# An antibody Fv against a Flavobacterium receiver domain

The most distinctive residue of this site is an isoleucine near the start of a helix, offering its greasy side chain right beside a pair of aspartates. It belongs to our target, a response regulator receiver domain-containing protein from Flavobacterium. Every structure and binding effect here is a computed prediction, and none is an experimental finding.

Target sequence: MKKHIFIIDDDPISIIILKKNLELIAISEEIVTFSNGKDAFNHLEKEYLKNEQYVIFLDINMPEMNGWEFLNKVEHLITSQNTSIYLLTSSINKADMEKAKQFLLIEKYLSKPICKEVLIEIKEKNKL

Starting Fv: VH: EVQLVESGGGLVKPGGSLKLSCAASGFTDGIYIESWVRQTPEKRLEWVAMINADGDFKYYPDSVKGRFTISRDNAKNTLYLQMSSLRSEDTAMYYCARTEYPEIFEYWGQGTLVTVSA VL: DIQMTQSPASQSASLGESVTITCLASQTVENLLAWYQQKPGKSPQLLIYAIDNLMDGVPSRFSGSGSGTKFSFKISSLQAEDFVSYYCQQSYKLPWTFGGGTKLEIK

Computed backbone of the complex, before any changes:
Amino acid sequence: MKKHIFIIDDDPISIIILKKNLELIAISEEIVTFSNGKDAFNHLEKEYLKNEQYVIFLDINMPEMNGWEFLNKVEHLITSQNTSIYLLTSSINKADMEKAKQFLLIEKYLSKPICKEVLIEIKEKNKL
Amino acid sequence: EVQLVESGGGLVKPGGSLKLSCAASGFTDGIYIESWVRQTPEKRLEWVAMINADGDFKYYPDSVKGRFTISRDNAKNTLYLQMSSLRSEDTAMYYCARTEYPEIFEYWGQGTLVTVSA
Amino acid sequence: DIQMTQSPASQSASLGESVTITCLASQTVENLLAWYQQKPGKSPQLLIYAIDNLMDGVPSRFSGSGSGTKFSFKISSLQAEDFVSYYCQQSYKLPWTFGGGTKLEIK
Repeated sequence: MKKHIFIIDDDPISIIILKKNLELIAISEEIVTFSNGKDAFNHLEKEYLKNEQYVIFLDINMPEMNGWEFLNKVEHLITSQNTSIYLLTSSINKADMEKAKQFLLIEKYLSKPICKEVLIEIKEKNKL
Repeated sequence: EVQLVESGGGLVKPGGSLKLSCAASGFTDGIYIESWVRQTPEKRLEWVAMINADGDFKYYPDSVKGRFTISRDNAKNTLYLQMSSLRSEDTAMYYCARTEYPEIFEYWGQGTLVTVSA
Repeated sequence: DIQMTQSPASQSASLGESVTITCLASQTVENLLAWYQQKPGKSPQLLIYAIDNLMDGVPSRFSGSGSGTKFSFKISSLQAEDFVSYYCQQSYKLPWTFGGGTKLEIK
């Protein structure tokens, strides 16, 4: 089964940190990055396959299409059966934590940067 | 133990070029961003170039884009700033800095002075 | 670019007093706001990151607060070595930008 790792974040420093941390824990899958939700949605609309696995790291705060808007648009396109979304923020708050529970696609709500130990847990859970 | 040492500053005429170096020692491998930060005579601080360890991310603000080039020599563990088309407003103390992630550690050199004057 | 407006530009105070420095961001920087100290002839030194997290070795008389666009940096019980310059900096969006600085002077 082909496995996809997406990073959706408008901050290039956050992308660099996460991408390198994934490499350091021996993730060999190709990591595809998007600087906004619109480009990520357009890619999934065109390329998404139900028989492939997707692990998506999704930043909340982005211009144009933020993480919440992205989640609303993909909810009818992708399924939690083969897709896990990790929602990222620079600062965790209770209102967003409760809002994240409304989305079946969201596996976990996490603060940036994601530490190595948490990434190892994500790797194991998704069989990466 | 951990040290950043800049060199290569000096006096240069407008339109001229200069290459700054920053030798790093005492660092371990990891996730980091290395940068050049300048401080003008008016004491304003500006980030003017950034590079990651692999060299596949580079960033320049509009004030220097197209005139400055950041690079690394990993074998020498040395960071460079190639400056061209220099202007009087580029006169500043130039620091190299290194920020390590995900736990934040930040290191600065002591700076090298660049003066652009006719 | 996100502009950081730091005030005051200079401040006089006596030993043992407290001072507060403010930074206003032209748009939200969430919690990605840092404070630096710079002694004369030296490079800047990071004191506080993410609004209120003190770097190792920074005395507890230094503190930060705020959110979004308005941030404060406070020094309680001023010591002689504190009469130097301070800068805020946002790291929310490139280019990372500094405030204009505040020079503390002893009365």

Numbering runs sequentially along each chain. Binder residues are labelled heavy or light, and all others belong to the target. Initially, the heavy chain covers the helical face from Pro12 to Leu24, while light CDR-L1 meets the loops bearing Asn61, Ser90 and Ser91. Each trial mutates the incumbent, the best design so far, and is judged against it.

## The serine loop and the helical face

The first trial takes light leucine 32 to methionine. The leucine rests against Ser90. All told, the variant is predicted to bind far more weakly. It has no reliable docked arrangement, perhaps because a longer, more flexible side chain fits this spot poorly.

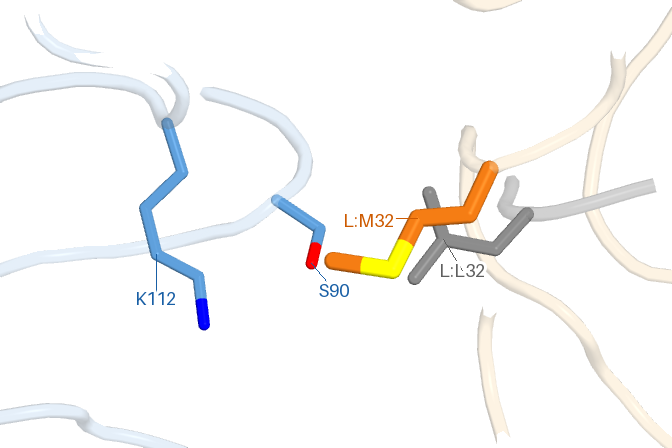
Light leucine 32 to methionine near target Ser90 and Lys112, with the old side chain gray, the new one orange and target residues blue. Only one of the repeated predictions is pictured each time, with dashes for its possible hydrogen bonds; some don't hold up in repeat predictions, and the text doesn't count them.

Next is heavy phenylalanine 57 to aspartate, in CDR-H2. The ring lies across Pro12, Ile13 and Ile16. Modelled with the target, this variant seems a much weaker binder. Its placement becomes uncertain; presumably a carboxylate, costly to strip of water, cannot replace a ring on this nonpolar patch.

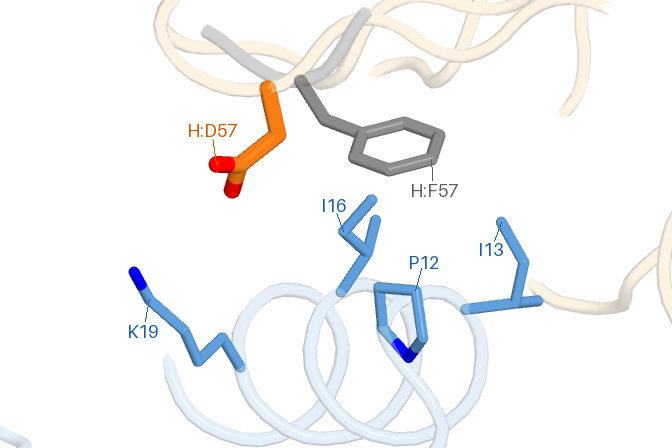
Heavy phenylalanine 57 to aspartate, with target Pro12, Ile13, Ile16 and Lys19.

## The CDR3 loops and the edge by Asn61

Light tyrosine 92 to aspartate changes a residue that only grazes Asn61. My read of the prediction is a large loss in affinity. No convincing complex emerges. So faint a contact hardly explains that, but negative charge may be unwelcome near the target's Asp10 and Asp11.

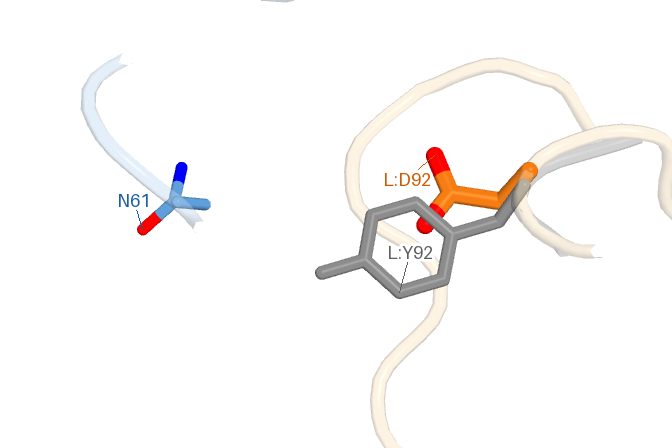
Light tyrosine 92 to aspartate beside target Asn61, with the variant laid onto the earlier design's pose.

Heavy tyrosine 101 to tryptophan enlarges a ring that leans on Ile17. Under this mutation, predicted affinity drops steeply. The Fv finds no dependable position, and I suspect the indole is too bulky.

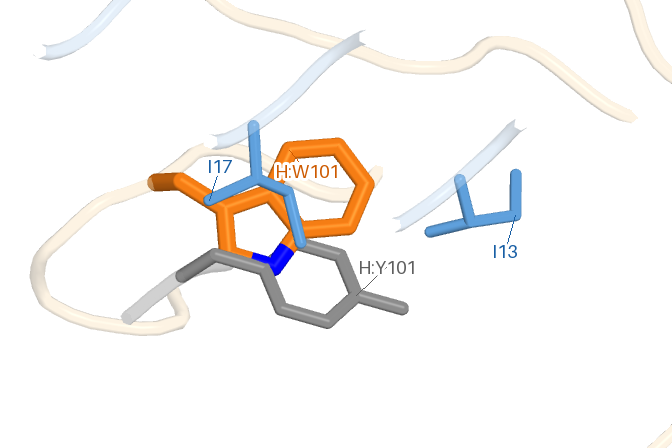
Heavy tyrosine 101 to tryptophan, with target Ile13 and Ile17.

Heavy tyrosine 101 to glycine removes that same ring from Ile17. It would seem to leave modelled affinity far lower. Docking is again unresolved. Glycine probably sacrifices the packing and slackens the loop, so the position appears to need a side chain of intermediate size.

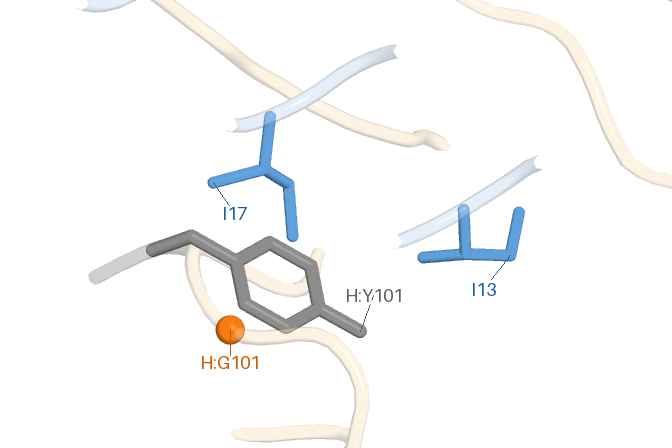
Heavy tyrosine 101 to glycine, with target Ile13 and Ile17.

Light leucine 94 to asparagine alters the residue nestled against Pro12. With this mutation, the predicted hold loosens greatly. The binding geometry is no longer well defined, plausibly because a polar amide is a poor partner for proline's hydrocarbon ring.

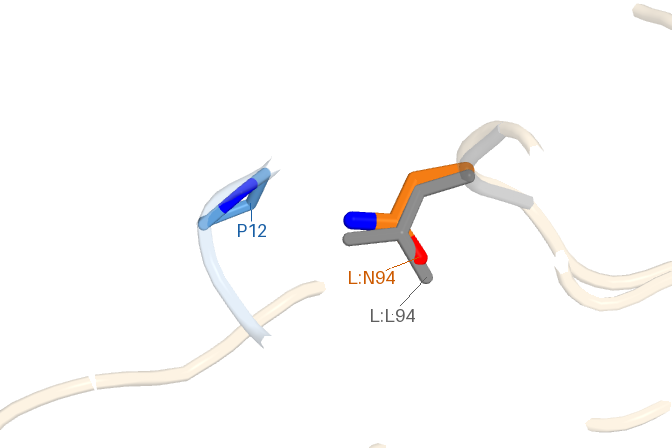
Light leucine 94 to asparagine by target Pro12, with the variant superposed on the earlier pose.

In CDR-L1 we have light glutamate 30 to valine. The glutamate hydrogen-bonds to Asn61 and Ser90 and also lies against Asn61. All told, the variant is expected to bind much more weakly. It yields no trustworthy complex, and valine's inability to make those hydrogen bonds is the likely cause.

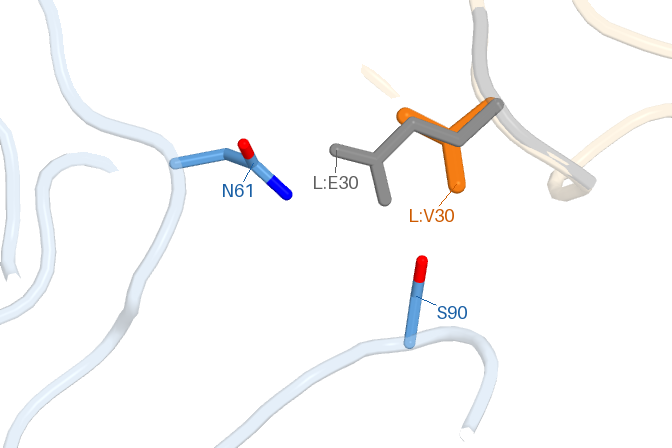
Light glutamate 30 to valine, overlaid on the earlier pose, with target Asn61 and Ser90.

Heavy phenylalanine 105 to arginine changes a CDR-H3 residue with no lasting target contact. The modelled variant is seemingly a stronger binder, and it becomes the incumbent. The arginine makes no consistent contact either, so contacts do not explain the gain. An indirect effect on loop shape or overall charge is conceivable.

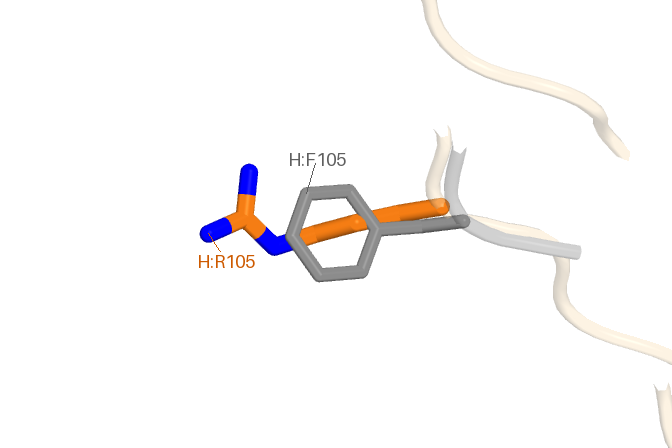
Heavy phenylalanine 105 to arginine, with no target residue near enough to draw.

## Heavy-chain loops around the helix

Heavy isoleucine 31 to proline affects a CDR-H1 side chain spanning Ile17, Lys20, Asn21 and Leu24. I read this as a large predicted loss in affinity. Proline keeps the other contacts but no longer reaches Leu24. That lost packing, perhaps with backbone strain, could account for it.

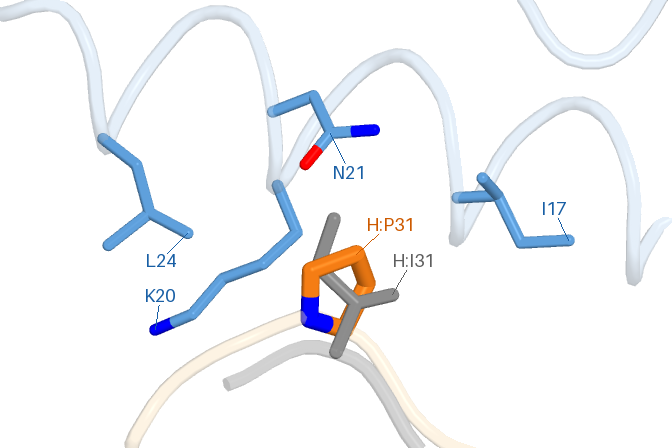
Heavy isoleucine 31 to proline, with target Ile17, Lys20, Asn21 and Leu24.

Heavy proline 102 to asparagine replaces a ring that sits against Pro113. Under this mutation, computed affinity holds about steady, and the incumbent stays. The asparagine has no regular partner, and heavy Ile33 loses its contact with Ile16. Apparently neither lost contact bears much load.

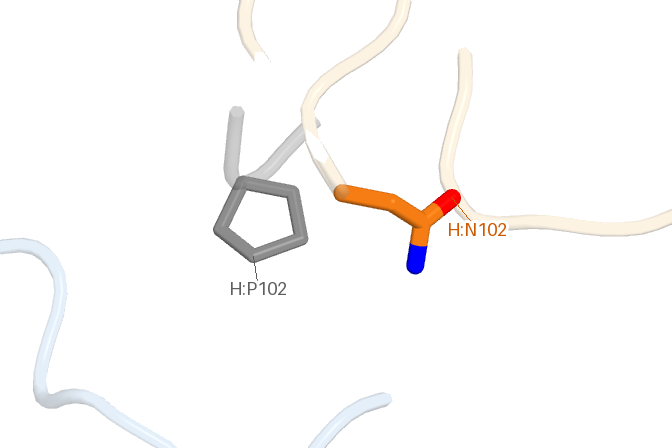
Heavy proline 102 to asparagine, with the old binder laid onto the new pose and no target residue close enough to show.

Heavy alanine 53 to glutamine lengthens a CDR-H2 residue that has no stable contact with the target. It would seem to leave predicted affinity higher, and the mutation joins heavy Arg105 in the incumbent. Glutamine packs against Lys20, which already forms a salt bridge with heavy Asp54. The extra reach probably lets it cover more of the lysine while remaining comfortable in water.

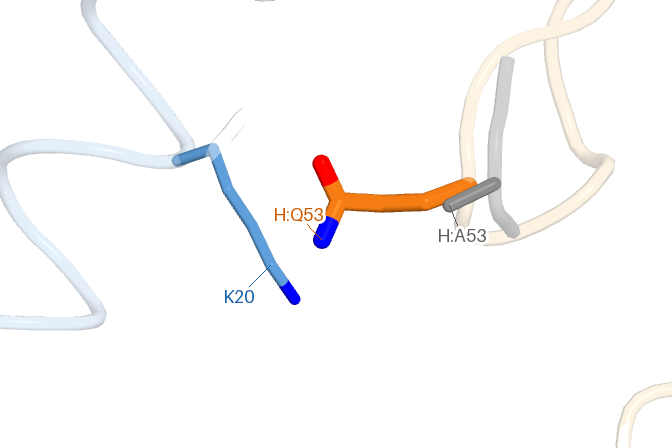
Heavy alanine 53 to glutamine, with target Lys20.

## The light chain by Ser90 and Asp10

Light leucine 32 to valine shortens the side chain resting on Ser90. With this mutation, the modelled hold is essentially unchanged, so leucine stays. Valine only brushes Ser90, while light Lys93 gains a salt bridge to Asp10. These shifts may offset each other. Given the methionine result, the position seems to tolerate shortening better than lengthening.

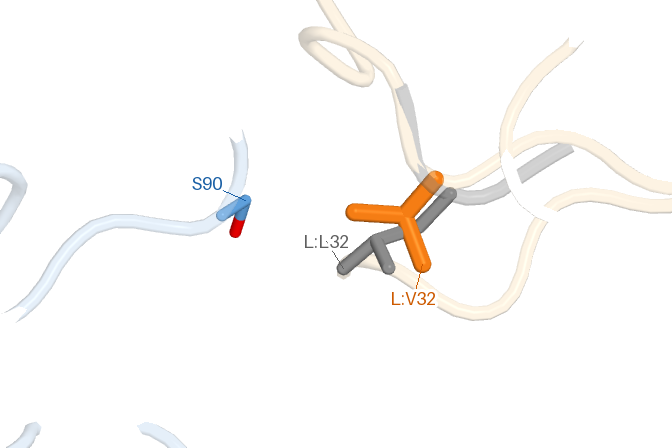
Light leucine 32 to valine, with target Ser90.

Then comes light tyrosine 92 to arginine. In the present incumbent, the tyrosine has no persistent target contact. All told, the variant is predicted to bind more strongly, and it takes over as incumbent. Arginine forms a salt bridge with Asp10 and a hydrogen bond to the Asn61 backbone. These appear to outweigh losing light Glu30's hydrogen bond to Asn61 and light Leu94's packing on Pro12. Charge complementarity would explain both this result and the opposite one with aspartate.

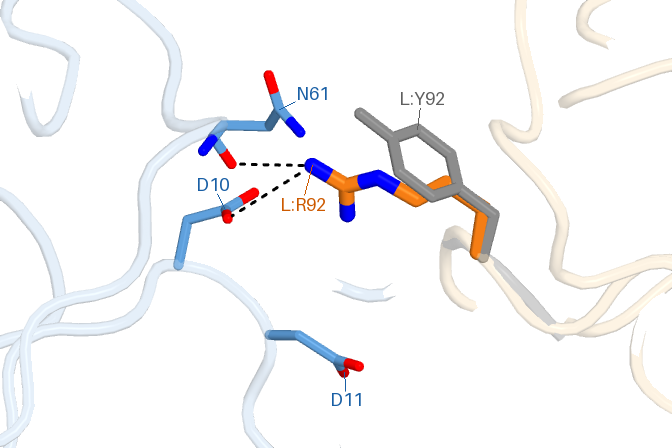
Light tyrosine 92 to arginine, with target Asp10, Asp11 and Asn61.

## Around Ile13 and Ile17

Heavy methionine 50 to valine trims a residue that just skims Ile13. In the modelled complex, the variant seems no different as a binder, and it is not kept. Valine skims Ile13 too, while heavy Ile33 picks up packing on Ile13 and heavy Phe57 gives it up. This looks like an even trade among nonpolar neighbours.

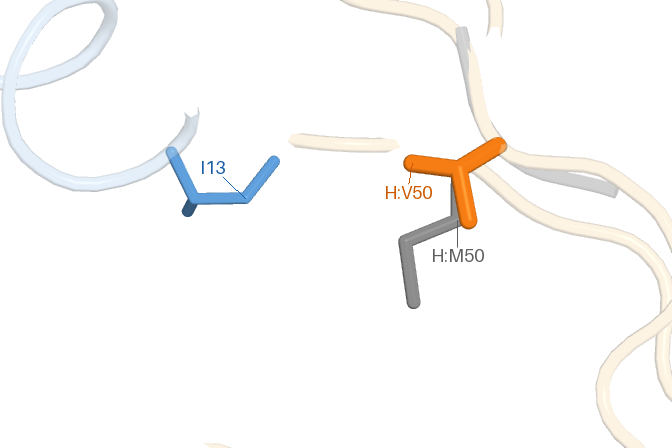
Heavy methionine 50 to valine, with target Ile13.

Light leucine 94 to isoleucine reshapes a side chain that now lies on Ile13. My read is probably no real difference in predicted affinity, and leucine remains. Isoleucine touches both Pro12 and Ile13, and heavy Ile33 gains contact with Ile13. Taken with the asparagine result, this suggests that nonpolar character matters more than branching.

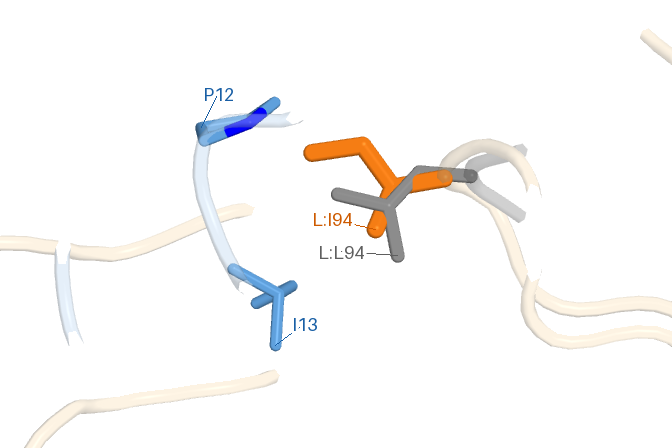
Light leucine 94 to isoleucine, with target Pro12 and Ile13.

Heavy tyrosine 101 to phenylalanine removes the hydroxyl from the ring on Ile17. Under this mutation, expected affinity stays about level, and the incumbent stands. Phenylalanine keeps the Ile17 contact; light Leu94 regains Pro12, and heavy Pro102 loses a contact with Cys115. Alongside tryptophan and glycine, this suggests that the six-membered ring is what counts.

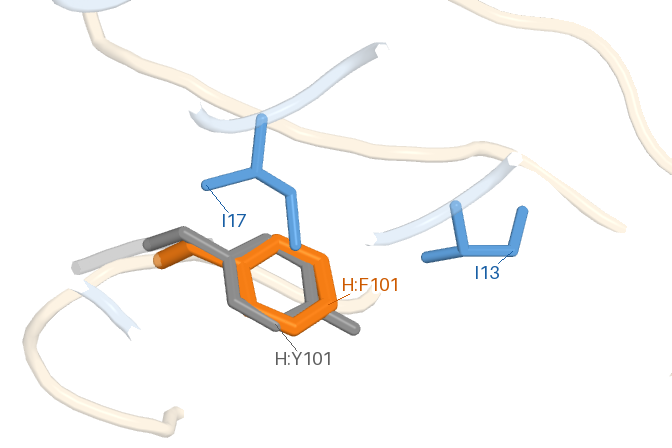
Heavy tyrosine 101 to phenylalanine, with target Ile13 and Ile17.

## What the target wants

The best design carries heavy phenylalanine 105 to arginine, heavy alanine 53 to glutamine and light tyrosine 92 to arginine. It is predicted to bind far better than the starting Fv, with a confidently modelled interface.

Final Fv: VH: EVQLVESGGGLVKPGGSLKLSCAASGFTDGIYIESWVRQTPEKRLEWVAMINQDGDFKYYPDSVKGRFTISRDNAKNTLYLQMSSLRSEDTAMYYCARTEYPEIREYWGQGTLVTVSA VL: DIQMTQSPASQSASLGESVTITCLASQTVENLLAWYQQKPGKSPQLLIYAIDNLMDGVPSRFSGSGSGTKFSFKISSLQAEDFVSYYCQQSRKLPWTFGGGTKLEIK

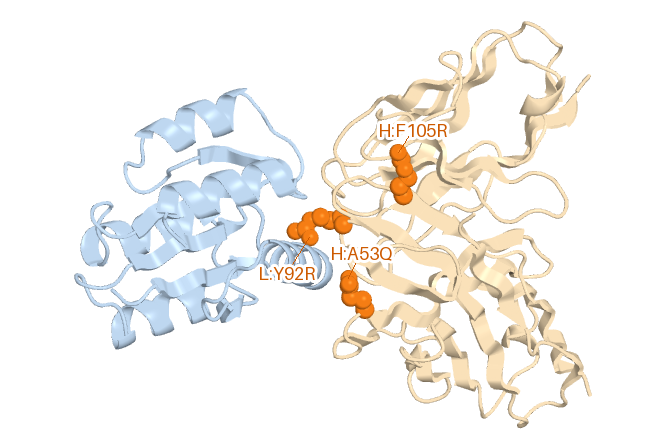
The final complex, with the target pale blue, the binder pale orange and the side chains that differ from the start as orange spheres.

Along the helix, the predictions favor well-fitted nonpolar side chains: heavy Phe57 over Pro12, Ile13 and Ile16, heavy Ile31 reaching to Leu24, tyrosine or phenylalanine at heavy 101 on Ile17, and leucine or isoleucine at light 94. Light Trp96 on Ile13 and heavy Asn52 on Ile16 complete this face, though neither is varied.

Around it, they favor matched polar partners. Light Arg92 pairs with Asp10, light Glu30 and Asn31 hydrogen-bond to Ser90, and heavy Gln53 and Asp54 attend Lys20, although Asp54 also sits near the like-charged Glu23. Light 32 accepts leucine or valine, and heavy 50 and 102 tolerate the substitutions tried. Heavy Arg105 is favored for reasons the contacts leave open.

The predictions argue against aspartate at heavy 57 or light 92, asparagine at light 94, valine at light 30, methionine at light 32, proline at heavy 31, and anything as large as tryptophan or as small as glycine at heavy 101.